Client: The target is an acetyltransferase domain protein from Kurthia.

Target sequence: MIIVHTENEELIVELMHEAFKEYMNPPSSAIMETERDVKKALARGQKAIVGLNNEGPVAMARYEIKEGTLTFSRVSVLPTQRGKGYAKKLVAHLENIAKQQSVQWIACDVRANESRNVHLYESYGMHIESTFETTNLLGHQMPVVHMKKKVQAQVESYAVQS

Starting minibinder: MKKLNLELVYANDKFMVYKIGDIPAEFPRDSEKQVKQLAKKLKSDIKSIEVSKAINKDGEERSLLTVETKDGEKAEVFLA

Folding the sequences together gives this model.
């Protein structure tokens, strides 16, 4: 999978909506986000990466860097392309961006009831830092976990200070 | 004199993805000539490629290509 930055709000929305359209308990706020909303987020400094395979664009994630933390969101993999490790590859790429920019943490917020996503990020080495509540699209309180991983400085192989 | 390798990864009617050397980036579909010309002018390995939206001299919003080489060469080109 080849990963590039994109400012193409149409591509971002297409991948995001396709990945999130199956969430019905409750529906994800991702399906309500428009190209205009994405354009505004990019203008405020949010960034997006897209992953491509030989069939074209198949995965996307959005992120922002603030106060020593890279927070990623809307990790999207086309339903027909799941099970290939693409979500982990996107997160690994975001961690590399964080390393290159000397950022200390990567983080995300995940609905507590999305156990597959929580498990996915735990398997990548992220841990639950805290839990908070937010209001879902149906007006009900919904628990969300804040997950994070410390970005480790690149280990120099047997570097000797002499 | 070696020139950077240019590989087309993906294209549709709105954008394309090229690798320039080892670095992939997304470009507007109508900027292919400018991307190819830039790849021929660069003389050293690429450190970074960024494509962003910016206002050109005529007040129009266009894609701005920013490239930095590993030896510190920097270039900015408005794409079509």
């Amino acid at each position: 999978m080849i990963i590039v930055h994109t400012e193409n709000e149409e591509l971002i929305v297409e991948l995001m909506h396709e990945a999130f359209k199956e969430y019905m308990n409750p529906p994800s706020s991702a399906i309500m986000e428009t190209e205009r909303d994405v354009k505004k987020a990019l203008a405020r400094g949010q960034k997006a990466i897209v992953g491509l395979n030989n069939e074209g664009p198949v995965a996307m994630a959005r992120y922002e860097i603030k106060e020593g933390t890279l927070t990623f969101s809307r990790v999207s993999v086309l339903p027909t392309q799941r099970g290939k490790g693409y979500a982990k590859k996107l997160v690994a790429h975001l961690e590399n961006i964080a390393k290159q920019q000397s950022v200390q943490w990567i983080a995300c917020d995940v609905r507590a009831n999305e156990s597959r996503n929580v498990h996915l990020y735990e398997s990548y080495g992220m841990h639950i830092e805290s839990t908070f509540e937010t209001t879902n699209l149906l007006g009900h309180q919904m628990p969300v976990v804040h997950m994070k991983k410390k970005v480790q400085a690149q280990v120099e192989s047997y570097a000797v200070q002499s | 004199m070696k020139k950077l390798n240019l590989e087309l990864v993906y294209a549709n009617d709105k954008f394309m993805v090229y690798k320039i050397g080892d670095i992939p980036a997304e470009f507007p579909r109508d900027s292919e000539k400018q991307v190819k010309q830039l790849a021929k002018k660069l003389k050293s390995d690429i450190k970074s490629i960024e494509v962003s939206k910016a206002i050109n001299k005529d007040g129009e919003e266009r894609s701005l290509l920013t490239v930095e080489t590993k030896d510190g060469e920097k270039a900015e080109v408005f794409l079509a």

Consultant: All structures and binding effects here are computed, not measured.

Client: Is changing the binder's V to M at position 17 and K to Y at position 19 harmful or helpful to the complex?

Consultant: Very harmful, by prediction. In the starting design, our reference, V17 on strand 2 rests against the target's V4 and L52, while K19 grazes target I2. The mutant cannot be placed reliably, so no new contacts explain the drop.

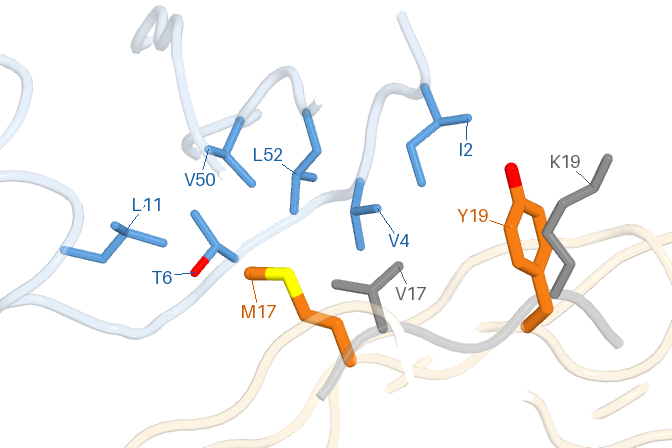
V to M at position 17 and K to Y at position 19, with old side chains gray, new ones orange, and target residues, including I2, V4 and L52, blue. Each close-up shows one of several predicted models, with close polar atoms joined by dashes; only those that persist from model to model count as bonds in the text.

Client: What do K to E at position 41 and A to Q at position 80 do to affinity?

Consultant: They raise predicted affinity, making this mutant the reference. Neither position, in helix 1 and at the chain's end, holds a steady target contact before or after. However, binder K53 now lies against target E7 and hydrogen-bonds to its backbone, so the benefit may be indirect.

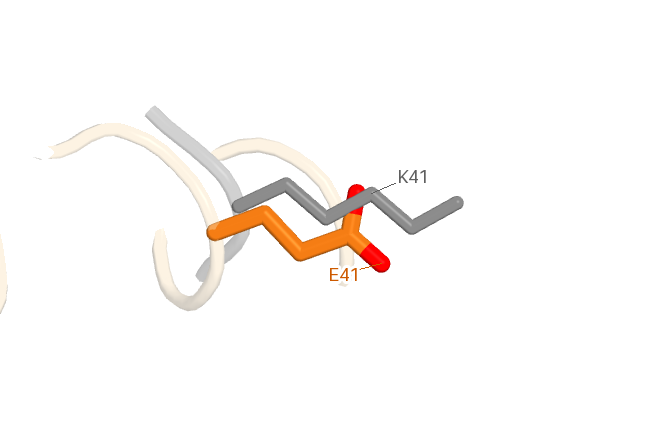
K to E at position 41, with no target residue close enough to draw.

Client: By your best estimate, does K to L at position 53 strengthen, weaken or preserve binding?

Consultant: Weakens it, by this estimate. K53, on strand 4, forms a salt bridge with target E9 besides its packing and hydrogen bonds with E7. Leucine keeps only the bond from its own backbone to E7, presumably because it lacks lysine's reach and charged tip.

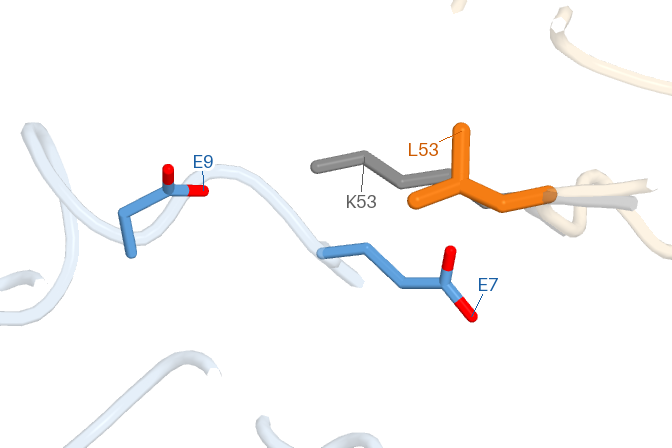
K to L at position 53, beside target E7 and E9.

Client: Is K to I at position 53 harmful or helpful?

Consultant: Harmful, as modelled. Isoleucine touches target E7 but loses both hydrogen bonds and the E9 salt bridge. A hydrocarbon side chain seems a poor match for this acidic patch.

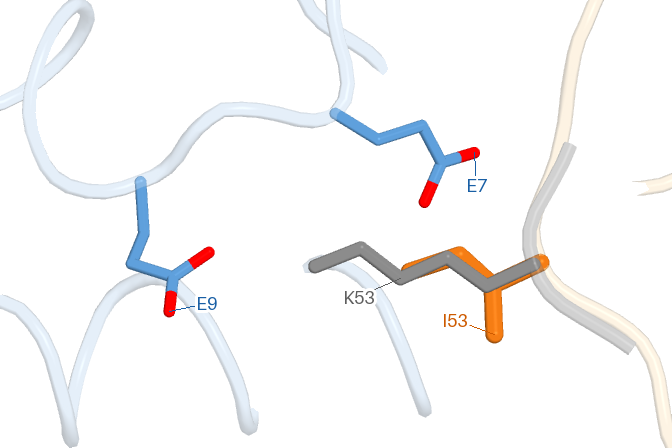
K to I at position 53, beside target E7 and E9.

Client: What does K to Y at position 19 do to affinity on its own?

Consultant: It reduces predicted affinity. Tyrosine packs against target I2, which lysine only brushes, but binder K53 loses its bond to the target's E7 backbone and its bridge to E9. Those losses apparently outweigh the added packing.

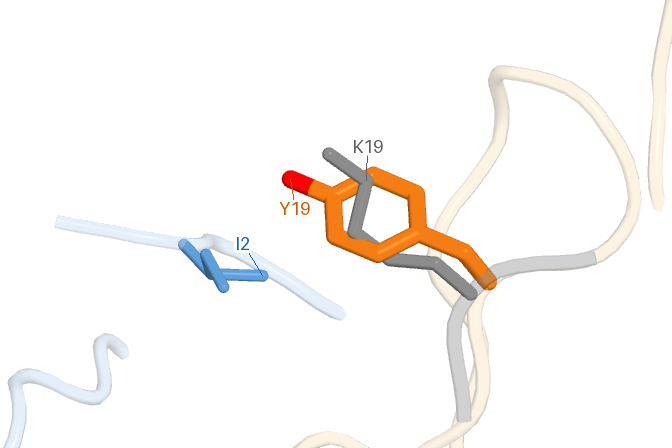
K to Y at position 19, beside target I2.

Client: Would V to I at position 17 with S to D at position 52 strengthen, weaken or preserve binding?

Consultant: Weaken it, by prediction. Isoleucine keeps valine's contacts with target V4 and L52. On strand 4, S52 skims target E7; aspartate gains a salt bridge to target K47 but puts negative charge beside E7. Repulsion is a plausible cause, though neither substitution is tested alone.

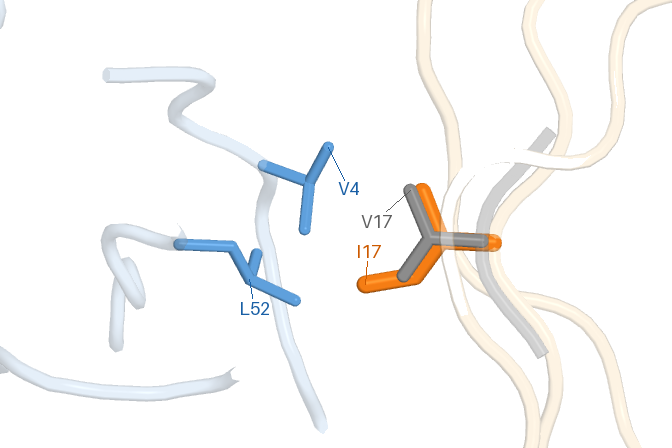
V to I at position 17, beside target V4 and L52.

Client: Are Y to K at position 10 and E to Y at position 26 harmful or helpful?

Consultant: Very harmful, as computed. In the reference, Y10 on strand 1 lies against target L52, G56 and P57, and E26 on strand 3 touches and hydrogen-bonds to target T6. The mutant has no dependable pose. Trading a ring for a charge on a nonpolar patch may hurt, but either substitution could be responsible.

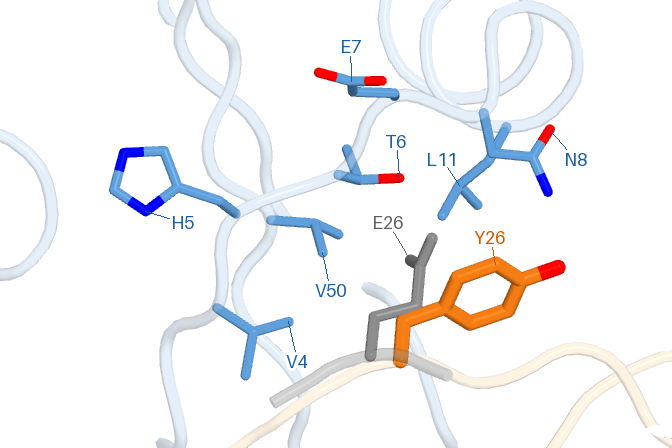
E to Y at position 26, overlaid on the reference pose near target V4, T6 and L11.

Client: What does A to F at position 25 do to affinity?

Consultant: It reduces modelled affinity. Despite its size, phenylalanine on strand 3 only grazes target V4, as alanine does. The binder's neighbouring E26 shifts its packing from target T6 to V4, suggesting that the ring disturbs the strand without adding useful contact.

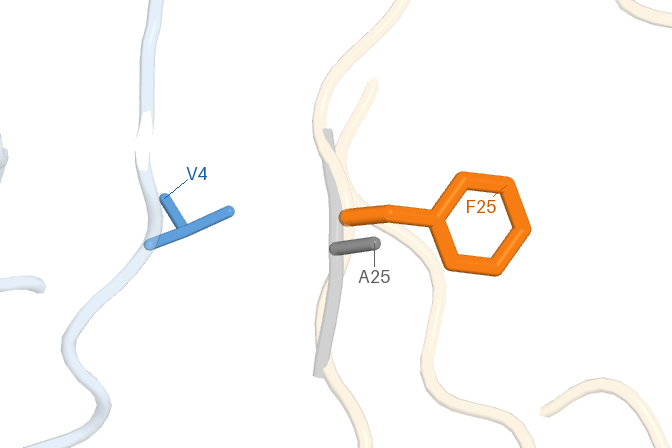
A to F at position 25, beside target V4.

Client: What is your estimate for Y to D at position 10, F to M at position 15 and E to F at position 61?

Consultant: Much weaker predicted binding. The substitutions remove Y10's ring and that of F15, which rests on target L11 from strand 2. E61, on strand 5, only brushes target K39. Lost aromatic packing is a reasonable suspect, but the mutant gives no trustworthy arrangement to inspect.

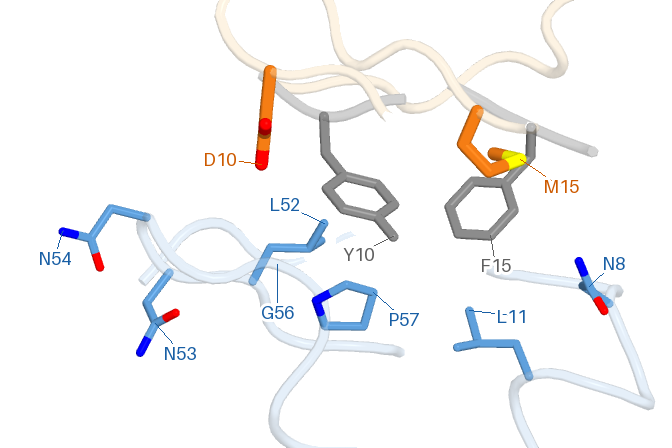
Y to D at position 10 and F to M at position 15, overlaid on the reference pose near target L11, L52 and P57.

Client: Are K to M at position 14, F to L at position 15 and E to N at position 61 harmful or helpful?

Consultant: Harmful, by prediction. Loop position 14 trades a salt bridge with target E10 for a backbone hydrogen bond to target N8. L15 keeps target L11 and adds P57, while N61 makes no lasting contact. Binder K53 also loses its bridge to target E9 and its bond to E7's backbone, so lost charge pairing may explain the decline.

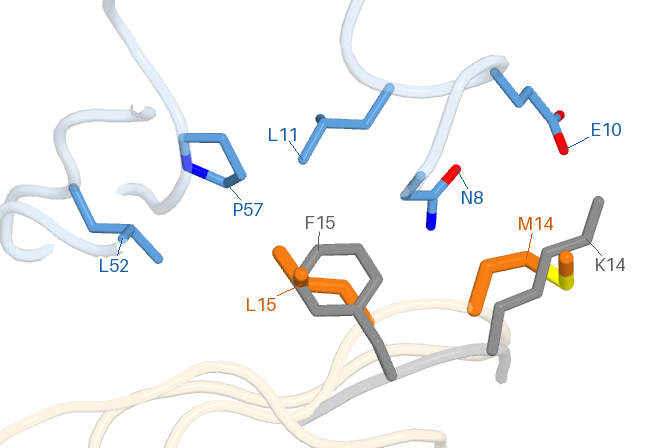
K to M at position 14 and F to L at position 15, near target N8, E10, L11 and P57.

Client: What do E to P at position 26 and S to A at position 52 do to affinity?

Consultant: They sharply reduce predicted affinity. In the reference, E26 bonds to target T6 and S52 hardly meets target E7; the mutant's placement is uncertain. Proline lacks a backbone NH and may distort strand 3, although its effect is not isolated.

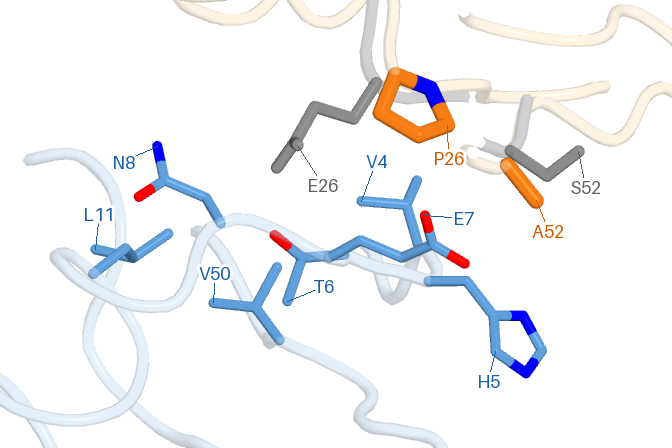
E to P at position 26 and S to A at position 52, near target V4, T6 and E7.

Client: Would E to M at position 26 strengthen, weaken or preserve binding?

Consultant: Strengthen it, by this estimate, and the mutant becomes the reference. Methionine gives up the hydrogen bond to target T6 but nestles against V4, T6 and L11, while binder F15 gains contact with target P57. A flexible, nonpolar side chain seems to suit this largely hydrophobic surface better than glutamate.

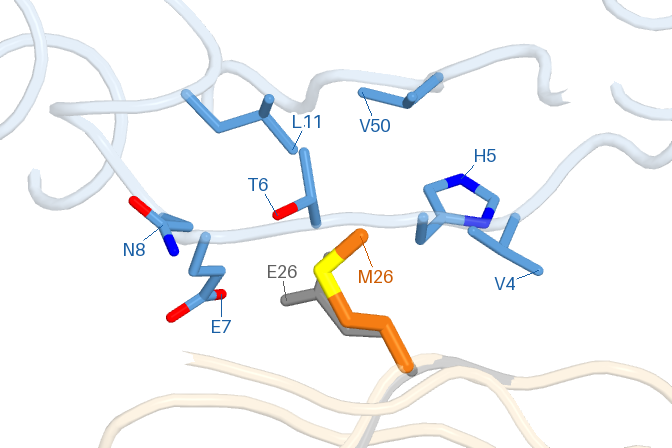
E to M at position 26, near target V4, T6 and L11.

Client: Are P to M at position 24 and K to R at position 53 harmful or helpful?

Consultant: Very harmful, as modelled. P24 on strand 3 covers target I2 and V4; methionine keeps only I2, which binder V9 no longer contacts. Arginine merely grazes target E7, losing lysine's hydrogen bonds and E9 salt bridge despite having the same charge. Either set of losses could matter.

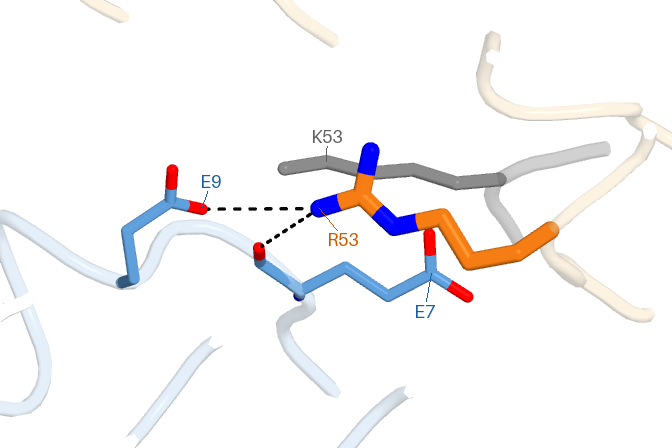
K to R at position 53, beside target E7 and E9.

Client: What does R to K at position 62 do to affinity?

Consultant: It leaves predicted affinity about the same, so the reference keeps R62. Neither residue steadily engages the target from this strand 5 position, and the charge is unchanged.

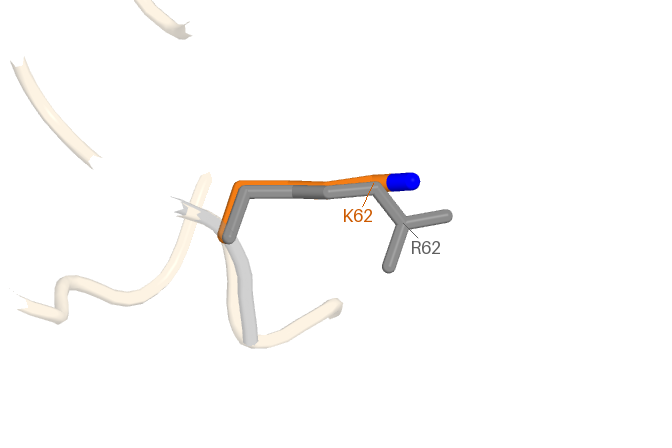
R to K at position 62, with no target residue close enough to draw.

Client: What is your estimate for Q to E at position 37, E to L at position 41 and S to N at position 63?

Consultant: Stronger predicted binding, making this the reference. Positions 37 and 41 in helix 1 have no steady target contact either way. Unlike serine, N63 on strand 5 packs against target E7 and bonds to it through its own backbone.

The pose also shifts. Binder K53 exchanges its hydrogen bonds with E7 for a salt bridge, binder R62 bonds to E7's backbone, and binder E60 pairs with target K39, while binder V17 leaves target L52. This wider polar network may explain the gain, but no single substitution can be credited.

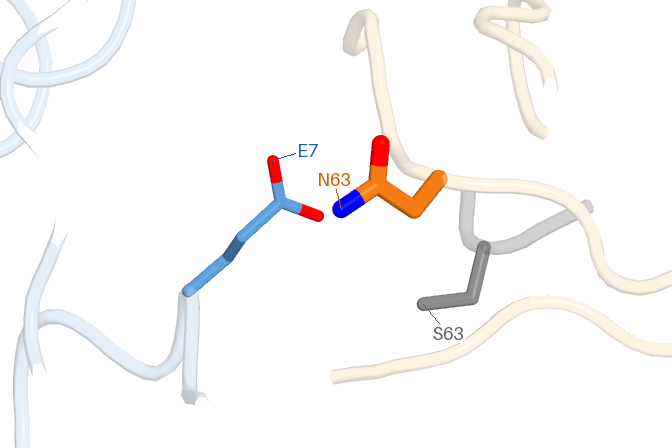
S to N at position 63 beside target E7, with the old binder overlaid on the new pose.

Client: Are K to L at position 14, F to M at position 15 and E to H at position 60 harmful or helpful?

Consultant: Harmful, by prediction. L14 and H60 lose the salt bridges to target E10 and K39, respectively. M15 retains contact with target L11 and P57, and binder R62 adds packing against target E7, so the missing charge pairs seem the likelier cause.

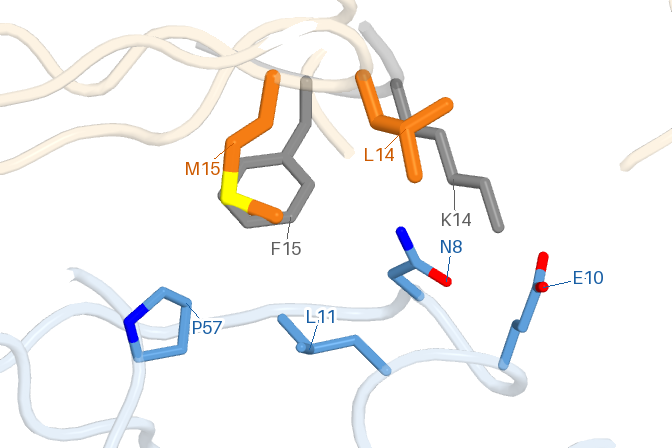
K to L at position 14 and F to M at position 15, near target E10, L11 and P57.

Client: Which design is best overall?

Consultant: The current reference, predicted to be far better than the start. It carries E to M at position 26, Q to E at position 37, K to L at position 41, S to N at position 63 and A to Q at position 80.

Its sequence: MKKLNLELVYANDKFMVYKIGDIPAMFPRDSEKQVKELAKLLKSDIKSIEVSKAINKDGEERNLLTVETKDGEKAEVFLQ

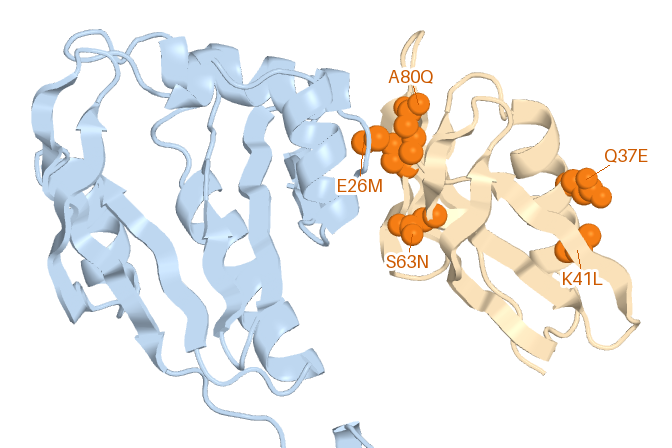
The final complex, with the target pale blue, the binder pale orange and side chains that differ from the start as orange spheres.

Client: What does this target want from a binder?

Consultant: The predictions favor nonpolar cover for the target's I2, V4, L11, L52 and P57. The binder supplies it with compact V9 and P24, aromatic Y10 and F15, and flexible M26.

They also favor complementary charges: binder K14, K53 and R62 facing target E10, E7 and E9, respectively, and binder E60 facing target K39. Polar N63 and Q80 add hydrogen bonds to the target's T6 to N8 loop in the final model.

Single substitutions argue against leucine or isoleucine at binder position 53, tyrosine at 19 and phenylalanine at 25. Less certainly, combined substitutions argue against charge at 10, nonpolar residues at 14, methionine at 24, proline at 26 and an acid at 52.